Q: The target is a FabA-like domain protein from Desulfovibrio: MMPPLEAVLRFPGHASLLADHFPGAPRVPGSCLLEAMRRAVEEAFPSRRVCAVRRARFRHFVLPDSDLLCRMEPGDRGDALPSEVRCRLLHGDACLAEAVFSLE

The starting binder is a nanobody: DVQLVESGGGLVQPGGSLRLSCAASGFTSSIKAMGWFRQAPGKEREFIGAITFSSGIIFYAVSEKGRFTISRDNSKNTLYLQMNSLRPEDTAVYYCAAGNKNRVSPSAYNYWGQGTLVTVSS

Co-folded model of the target and the binder:
Amino acid sequence: MMPPLEAVLRFPGHASLLADHFPGAPRVPGSCLLEAMRRAVEEAFPSRRVCAVRRARFRHFVLPDSDLLCRMEPGDRGDALPSEVRCRLLHGDACLAEAVFSLE
Amino acid sequence: DVQLVESGGGLVQPGGSLRLSCAASGFTSSIKAMGWFRQAPGKEREFIGAITFSSGIIFYAVSEKGRFTISRDNSKNTLYLQMNSLRPEDTAVYYCAAGNKNRVSPSAYNYWGQGTLVTVSS
């Protein structure tokens, strides 16, 4: 059984702001959050690949240049490698986004 | 020849802090990750965290609840483990590891240091 893992993620301001074009009120697009969580899952479980996003929810705007935690909770399958991983993007105690990924 | 040398271990009182270092040399391009593990007496080797070189993403086992921080000085090929709010349960030999895969399993790491002892005692 694999324990829960956390990956430290950071979104640089210049990368997110170019996509948004709102000076003075930058935010990280939800697609960028999802891609970062997907990459972290694939790096944590490199013999698997994400084949689907089963669920995604974006609860709060994410500001750039903050350190965020991507908490990865693998499904309880009894095998060494999971087939699903639940991710929550955290800042302190707040959950800013979540997704469930299917792995193959 | 790949060498990993841990340092910074010692005796510390509960609530104290220590910074461990892992000096690495002889890396080939096949080495993709470095990490920290520990082994308490009578227990299995436990994953603490690791960094992947290509992405720079740092992974942690959740059990430490943010007390431990990993960092890397790329110019010196040195991995650090900052340990804060130490407790007697943190007493263990701390190992640096390197491998061609970024995984939480000890079997994913090809090279190991000799370990540095950390003792947390009241």
């Amino acid at each position: 059984m694999m324990p829960p893992l956390e990956a430290v993620l950071r979104f640089p301001g210049h990368a997110s702001l170019l996509a948004d074009h709102f000076p003075g009120a930058p935010r990280v697009p939800g697609s960028c959050l999802l891609e970062a969580m997907r990459r972290a899952v694939e790096e944590a479980f490199p013999s698997r690949r994400v084949c689907a996003v089963r669920r995604a929810r974006f609860r709060h705007f994410v500001l750039p240049d903050s350190d965020l935690l991507c908490r990865m909770e693998p499904g309880d399958r009894g095998d060494a490698l999971p087939s699903e991983v639940r991710c929550r993007l955290l800042h302190g105690d707040a959950c800013l986004a979540e997704a469930v990924f299917s792995l193959e | 020849d790949v060498q990993l040398v841990e340092s910074g271990g010692g005796l510390v009182q509960p609530g104290g802090s220590l910074r461990l270092s892992c000096a690495a040399s002889g890396f080939t391009s096949s080495i993709k990750a470095m990490g920290w593990f520990r082994q308490a007496p009578g227990k299995e080797r436990e994953f603490i965290g690791a960094i992947t070189f290509s992405s720079g993403i740092i992974f942690y086992a959740v059990s430490e609840k943010g007390r431990f921080t990993i960092s890397r000085d790329n110019s010196k090929n040195t991995l650090y483990l900052q340990m804060n709010s130490l407790r007697p349960e943190d007493t263990a030999v701390y190992y640096c590891a390197a491998g061609n895969k970024n995984r939480v399993s000890p079997s994913a790491y090809n090279y190991w240091g000799q370990g540095t002892l950390v003792t947390v005692s009241s």

A: Every structure and binding effect here is a computed prediction, presumably a reasonable guess, but not a measurement.

Q: Numbering sequentially along each chain, binder F59 in CDR2 rests against target A7, A40, E43, A44 and M72, and binder V104 in CDR3 against target L5. True or false: F59->S with V104->Y would boost affinity.

A: False; predicted affinity falls sharply, so the starting design remains the template. No reliable pose emerges. Serine may leave a mostly nonpolar patch uncovered, or tyrosine may not fit.

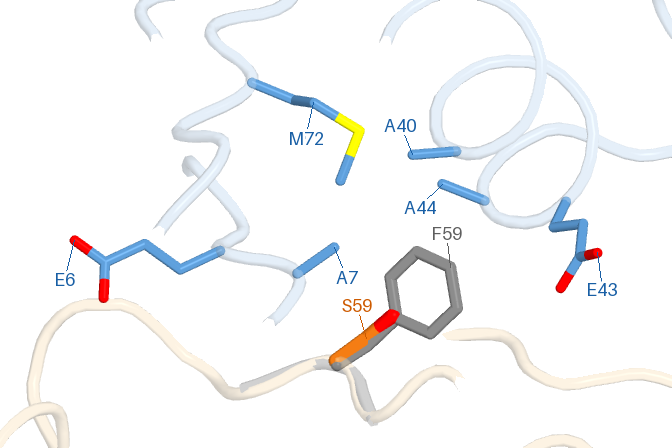
F59->S overlaid on the earlier pose, with the old side chain gray, the new one orange, and target residues including A7, A40 and M72 blue. Throughout, dashed lines are the polar contacts of just the one model drawn; some don't hold up in repeat predictions, and the text doesn't count them.

Q: Binder I57 in CDR2 only grazes target A7, V8, L9, R39 and E43. Where does I57->N land relative to the template?

A: On par, as predicted binding goes. Asparagine hydrogen-bonds to target E43, and nearby binder residues gain contacts with target R39 and E43, while binder V62 loses target R71. The new polar contacts may only repay the cost of shedding water.

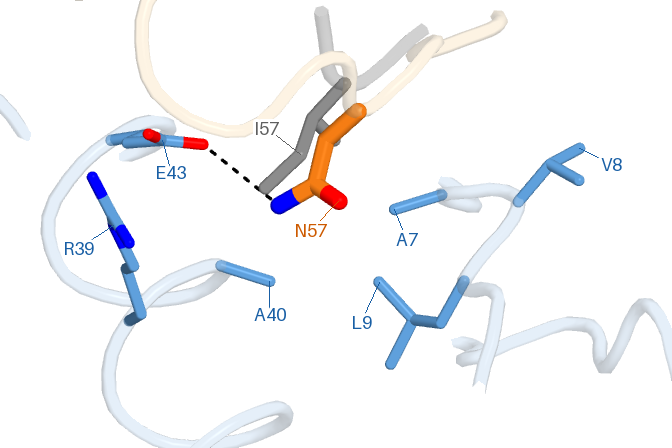
I57->N beside target L9, R39 and E43.

Q: Binder V104 touches target L5. Is binding better after V104->I alone, or not?

A: Better, the prediction says, and this becomes the template. Isoleucine sits against target A44 and makes a backbone-to-backbone hydrogen bond with target E43. Binder T52 also meets target E43, and binder I57 settles against target A7 and L9. The larger side chain seems to favor a snugger seating.

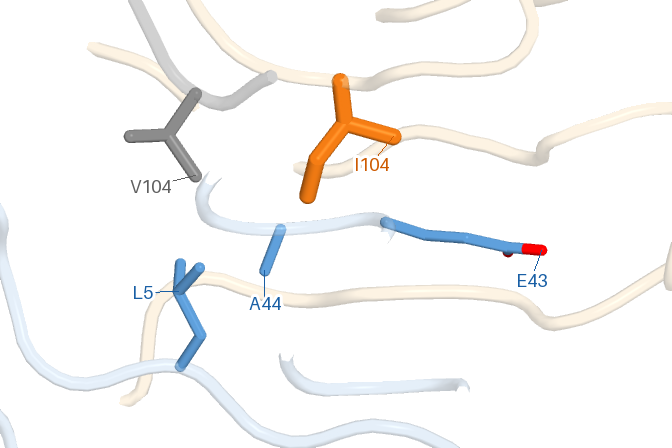
V104->I near target L5, E43 and A44, with the old binder overlaid on the new pose.

Q: Binder I58 in CDR2 shares a backbone hydrogen bond with target V8. Before I order I58->R, does it hurt binding?

A: No, it is predicted to be essentially neutral, and the template stays. Arginine keeps that bond, leans on target V8 and forms a salt bridge with target D67. Such bridges often add little when water competes.

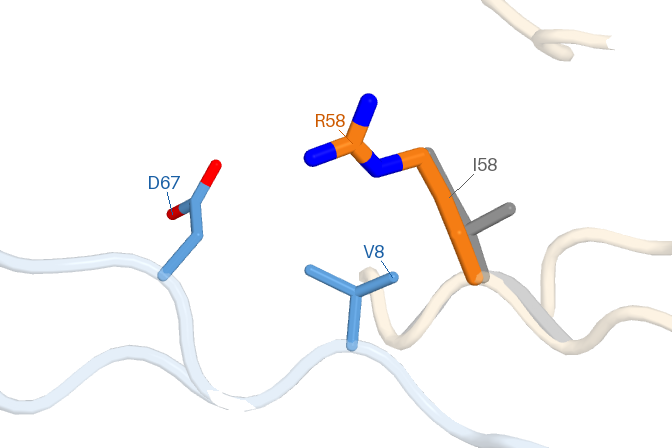
I58->R beside target V8 and D67.

Q: Binder I57 now contacts target A7, L9 and A40, while binder I58 bonds to target V8. Is the variant with I57->T and I58->Y worse than the template?

A: No, modelled binding is better, and both mutations carry forward. Threonine makes only glancing contact, while tyrosine keeps the backbone bond and lies against target V8. That packing may help, though this variant cannot separate the two mutations.

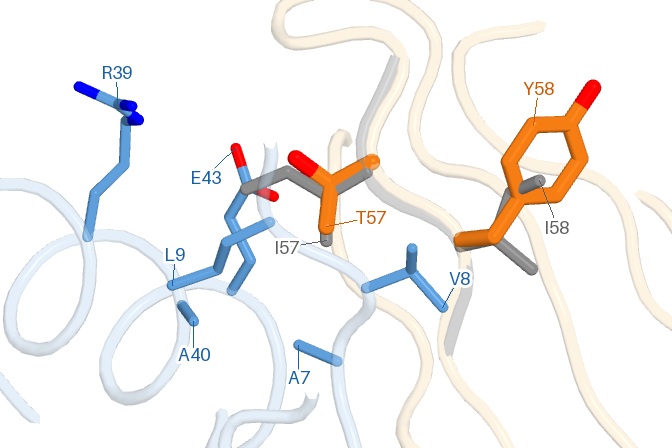
I57->T and I58->Y near target A7, V8 and L9.

Q: Binder Y58 holds target V8, and binder I104 holds target E43 and A44. True or false: Y58->R with I104->P would raise affinity.

A: False; expected affinity drops steeply, with no dependable pose. Proline restricts the backbone and lacks an amide hydrogen, which could disrupt the bond to target E43, but losing tyrosine may also contribute.

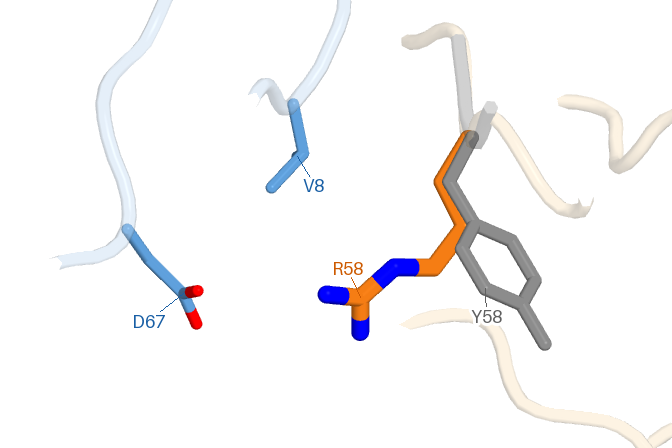
Y58->R beside target V8 and D67.

Q: Binder T57 brushes target A7, V8, L9 and E43. Where does the reversal T57->I land?

A: Level with the template in the prediction, so threonine stays. Isoleucine contacts target A7 and L9, and binder P106 reaches target M2. Since undoing threonine costs nothing evident, binder Y58 probably accounts for the pair's earlier gain.

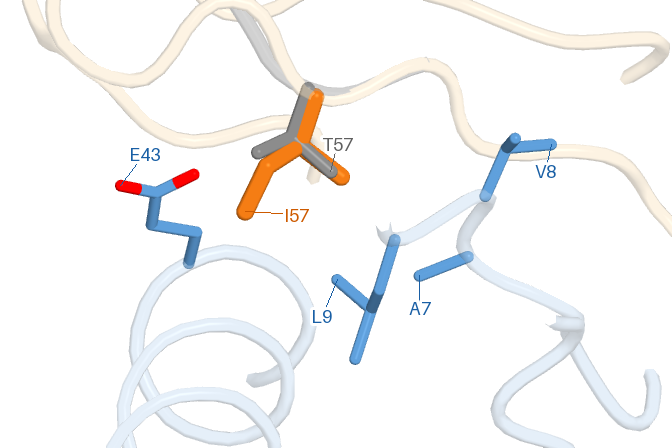
T57->I near target A7, V8, L9 and E43.

Q: Binder R103 in CDR3 hydrogen-bonds to the backbone of target E42 and rests on target P46. Is binding better after R103->K?

A: Yes, predicted binding improves, and lysine joins the template. It keeps the bond and lies against target E43 instead, while binder N102 loses its hydrogen bond to that glutamate. Lysine may suit this acidic helix better, but the contacts don't clearly explain the gain.

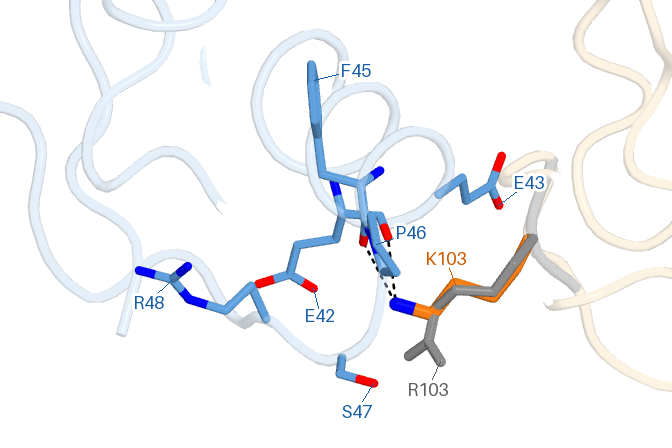
R103->K beside target E42, E43 and P46.

Q: Binder T57 still only skims target A7, V8, L9 and E43. Before I order T57->I on this template, does binding suffer?

A: No, the computed effect is about neutral, and threonine stays again. Isoleucine reaches target A7, L9, R39 and A40, so extra packing here apparently earns little.

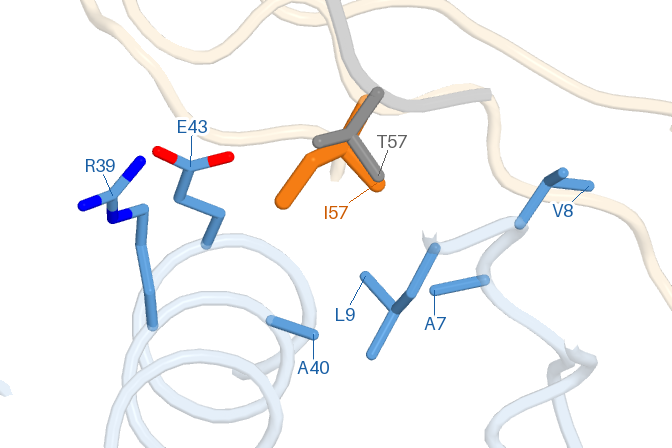
T57->I near target A7, L9, R39 and A40.

Q: Binder T52 in CDR2 touches target E43 and hydrogen-bonds to it. Is the T52->V variant worse at binding?

A: No, the predictions are comparable, and the template is unchanged. Valine has a similar shape and keeps the contact without the hydrogen bond, suggesting that the hydroxyl is dispensable.

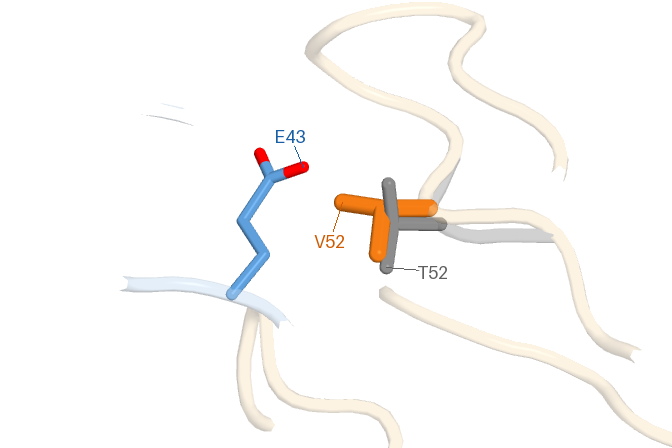
T52->V beside target E43.

Q: Binder I104 engages target E43 and A44, and its CDR3 neighbor S105 sits on target P46. True or false: I104->K with S105->F would boost affinity.

A: False; modelled affinity is far lower. Lysine moves to target M2, P3 and L5, bonding to the P3 backbone, and phenylalanine meets target M2. Binder K103 loses its bond to target E42, and binder F59 loses target A40. Together the mutations seem to draw CDR3 off the helix.

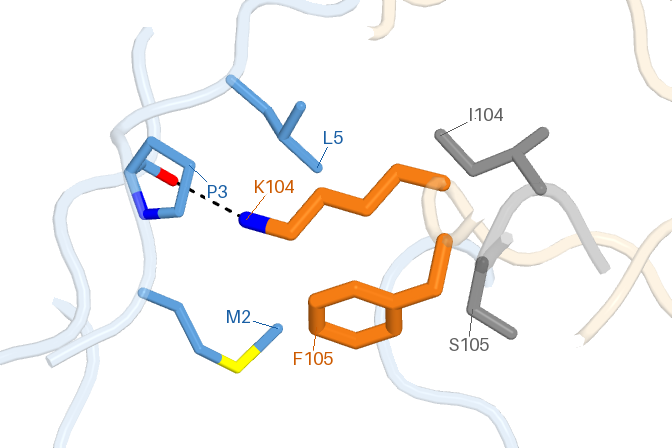
I104->K and S105->F near target M2, P3 and L5, with the old binder overlaid on the new pose.

Q: Binder T57 lightly touches target A7, V8, L9 and E43, and binder S105 contacts target P46. Where does T57->N with S105->G land?

A: Far below the template in predicted binding. Asparagine hydrogen-bonds to target E43 and binder K103 reaches target P46, but glycine hardly touches anything. Asparagine is tolerated in the starting design, so lost packing or a looser loop from glycine is plausible, though unproven without that mutation alone.

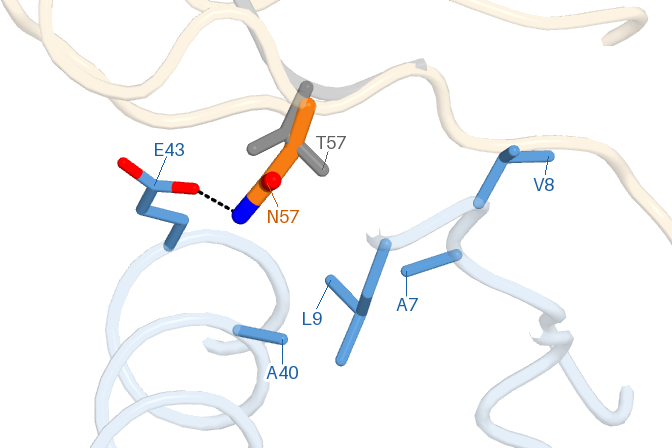
T57->N near target A7, L9 and E43.

Q: Given that same light contact from binder T57, is binding better after T57->K, or not?

A: Not better; it is predicted to be worse. Lysine contacts target A7, L9 and A40 and forms a salt bridge with target E43. Placing a charge among nonpolar residues may cost more than the bridge returns.

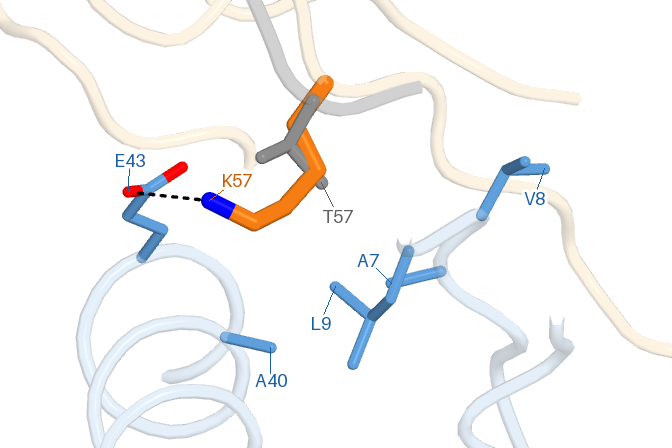
T57->K near target A7, L9, A40 and E43.

Q: Binder F59 covers target A7, A40, E43, A44 and M72. Before F59->I goes on the order sheet, does it hurt?

A: Yes, predicted binding suffers badly. Isoleucine reaches only target L5 and A7, although binder K103 gains target P46. The aromatic ring probably bridges the target's strands and helix in a way the smaller side chain cannot.

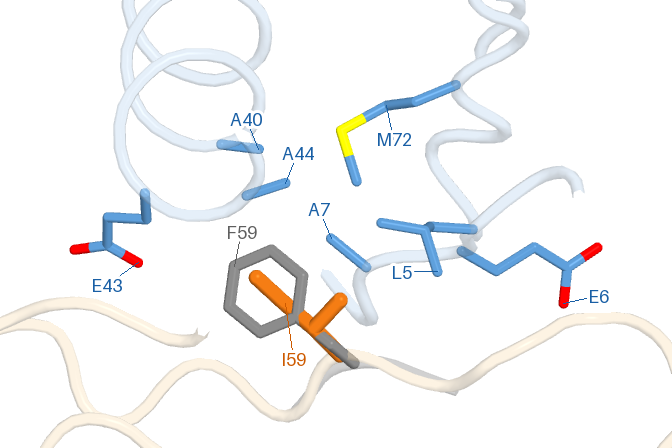
F59->I among target L5, A7, A40, A44 and M72.

Q: Binder I104 bonds to the backbone of target E43 and rests on target A44. Is the I104->R variant worse than the template?

A: Yes, far worse in the prediction. Arginine shifts to target M2, P3 and L5, bonding to the P3 backbone. Binder K103 trades its bond to target E42 for contact with target P46, which binder S105 loses. This echoes the lysine variant and suggests that a long, charged residue here is enough to unseat CDR3.

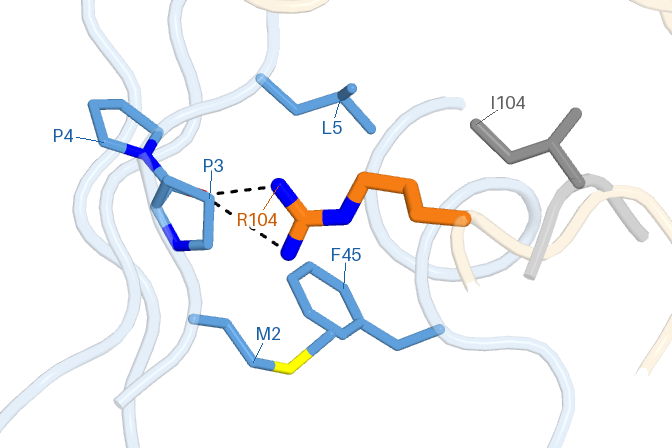
I104->R near target M2, P3 and L5, with the old binder overlaid on the new pose.

Q: Binder K103 bonds to the backbone of target E42 and lies against target E43. True or false: K103->Y would increase affinity.

A: False; computed affinity goes down. Tyrosine touches target E43 and P46 but lacks the backbone bond. Binder N102 regains its bond to target E43, while binder F59 loses target A44. Giving up a positive hydrogen-bond donor at the acidic helix end is a likely cost.

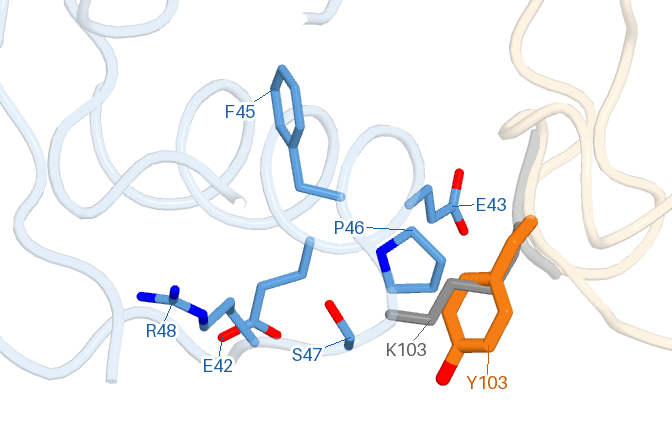
K103->Y beside target E42, E43 and P46.

Q: Which design is best overall?

A: The one carrying I57->T, I58->Y, R103->K and V104->I. It is predicted to bind far better than the start, with moderate confidence in its interface: DVQLVESGGGLVQPGGSLRLSCAASGFTSSIKAMGWFRQAPGKEREFIGAITFSSGTYFYAVSEKGRFTISRDNSKNTLYLQMNSLRPEDTAVYYCAAGNKNKISPSAYNYWGQGTLVTVSS

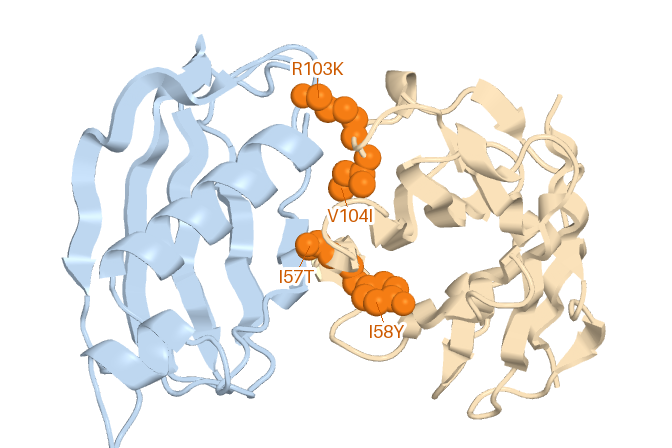
The final complex, with the target pale blue, the binder pale orange and side chains that differ from the start as orange spheres.

Q: What does this target want from a binder?

A: The predictions favor a grip on both a strand edge and the neighboring helix. Binder Y58, Y60 and V62 make backbone hydrogen bonds to target V8, E6 and P4 respectively, with tyrosine preferred at 58, while binder F47 covers target L5. Binder F59 supplies a broad aromatic ring between strands and helix.

Around target E42 to P46, they favor lysine at binder 103, nonpolar isoleucine at 104 and probably serine at 105. Binder T52 and S55 hydrogen-bond to target E43, though position 52 accepts valine, and 57 accepts several uncharged residues.

They argue against shrinking binder F59, placing positive charge at 57 or 104, or putting tyrosine at 103. Proline at 104 and glycine or phenylalanine at 105 are suspect, but appear only in paired mutations.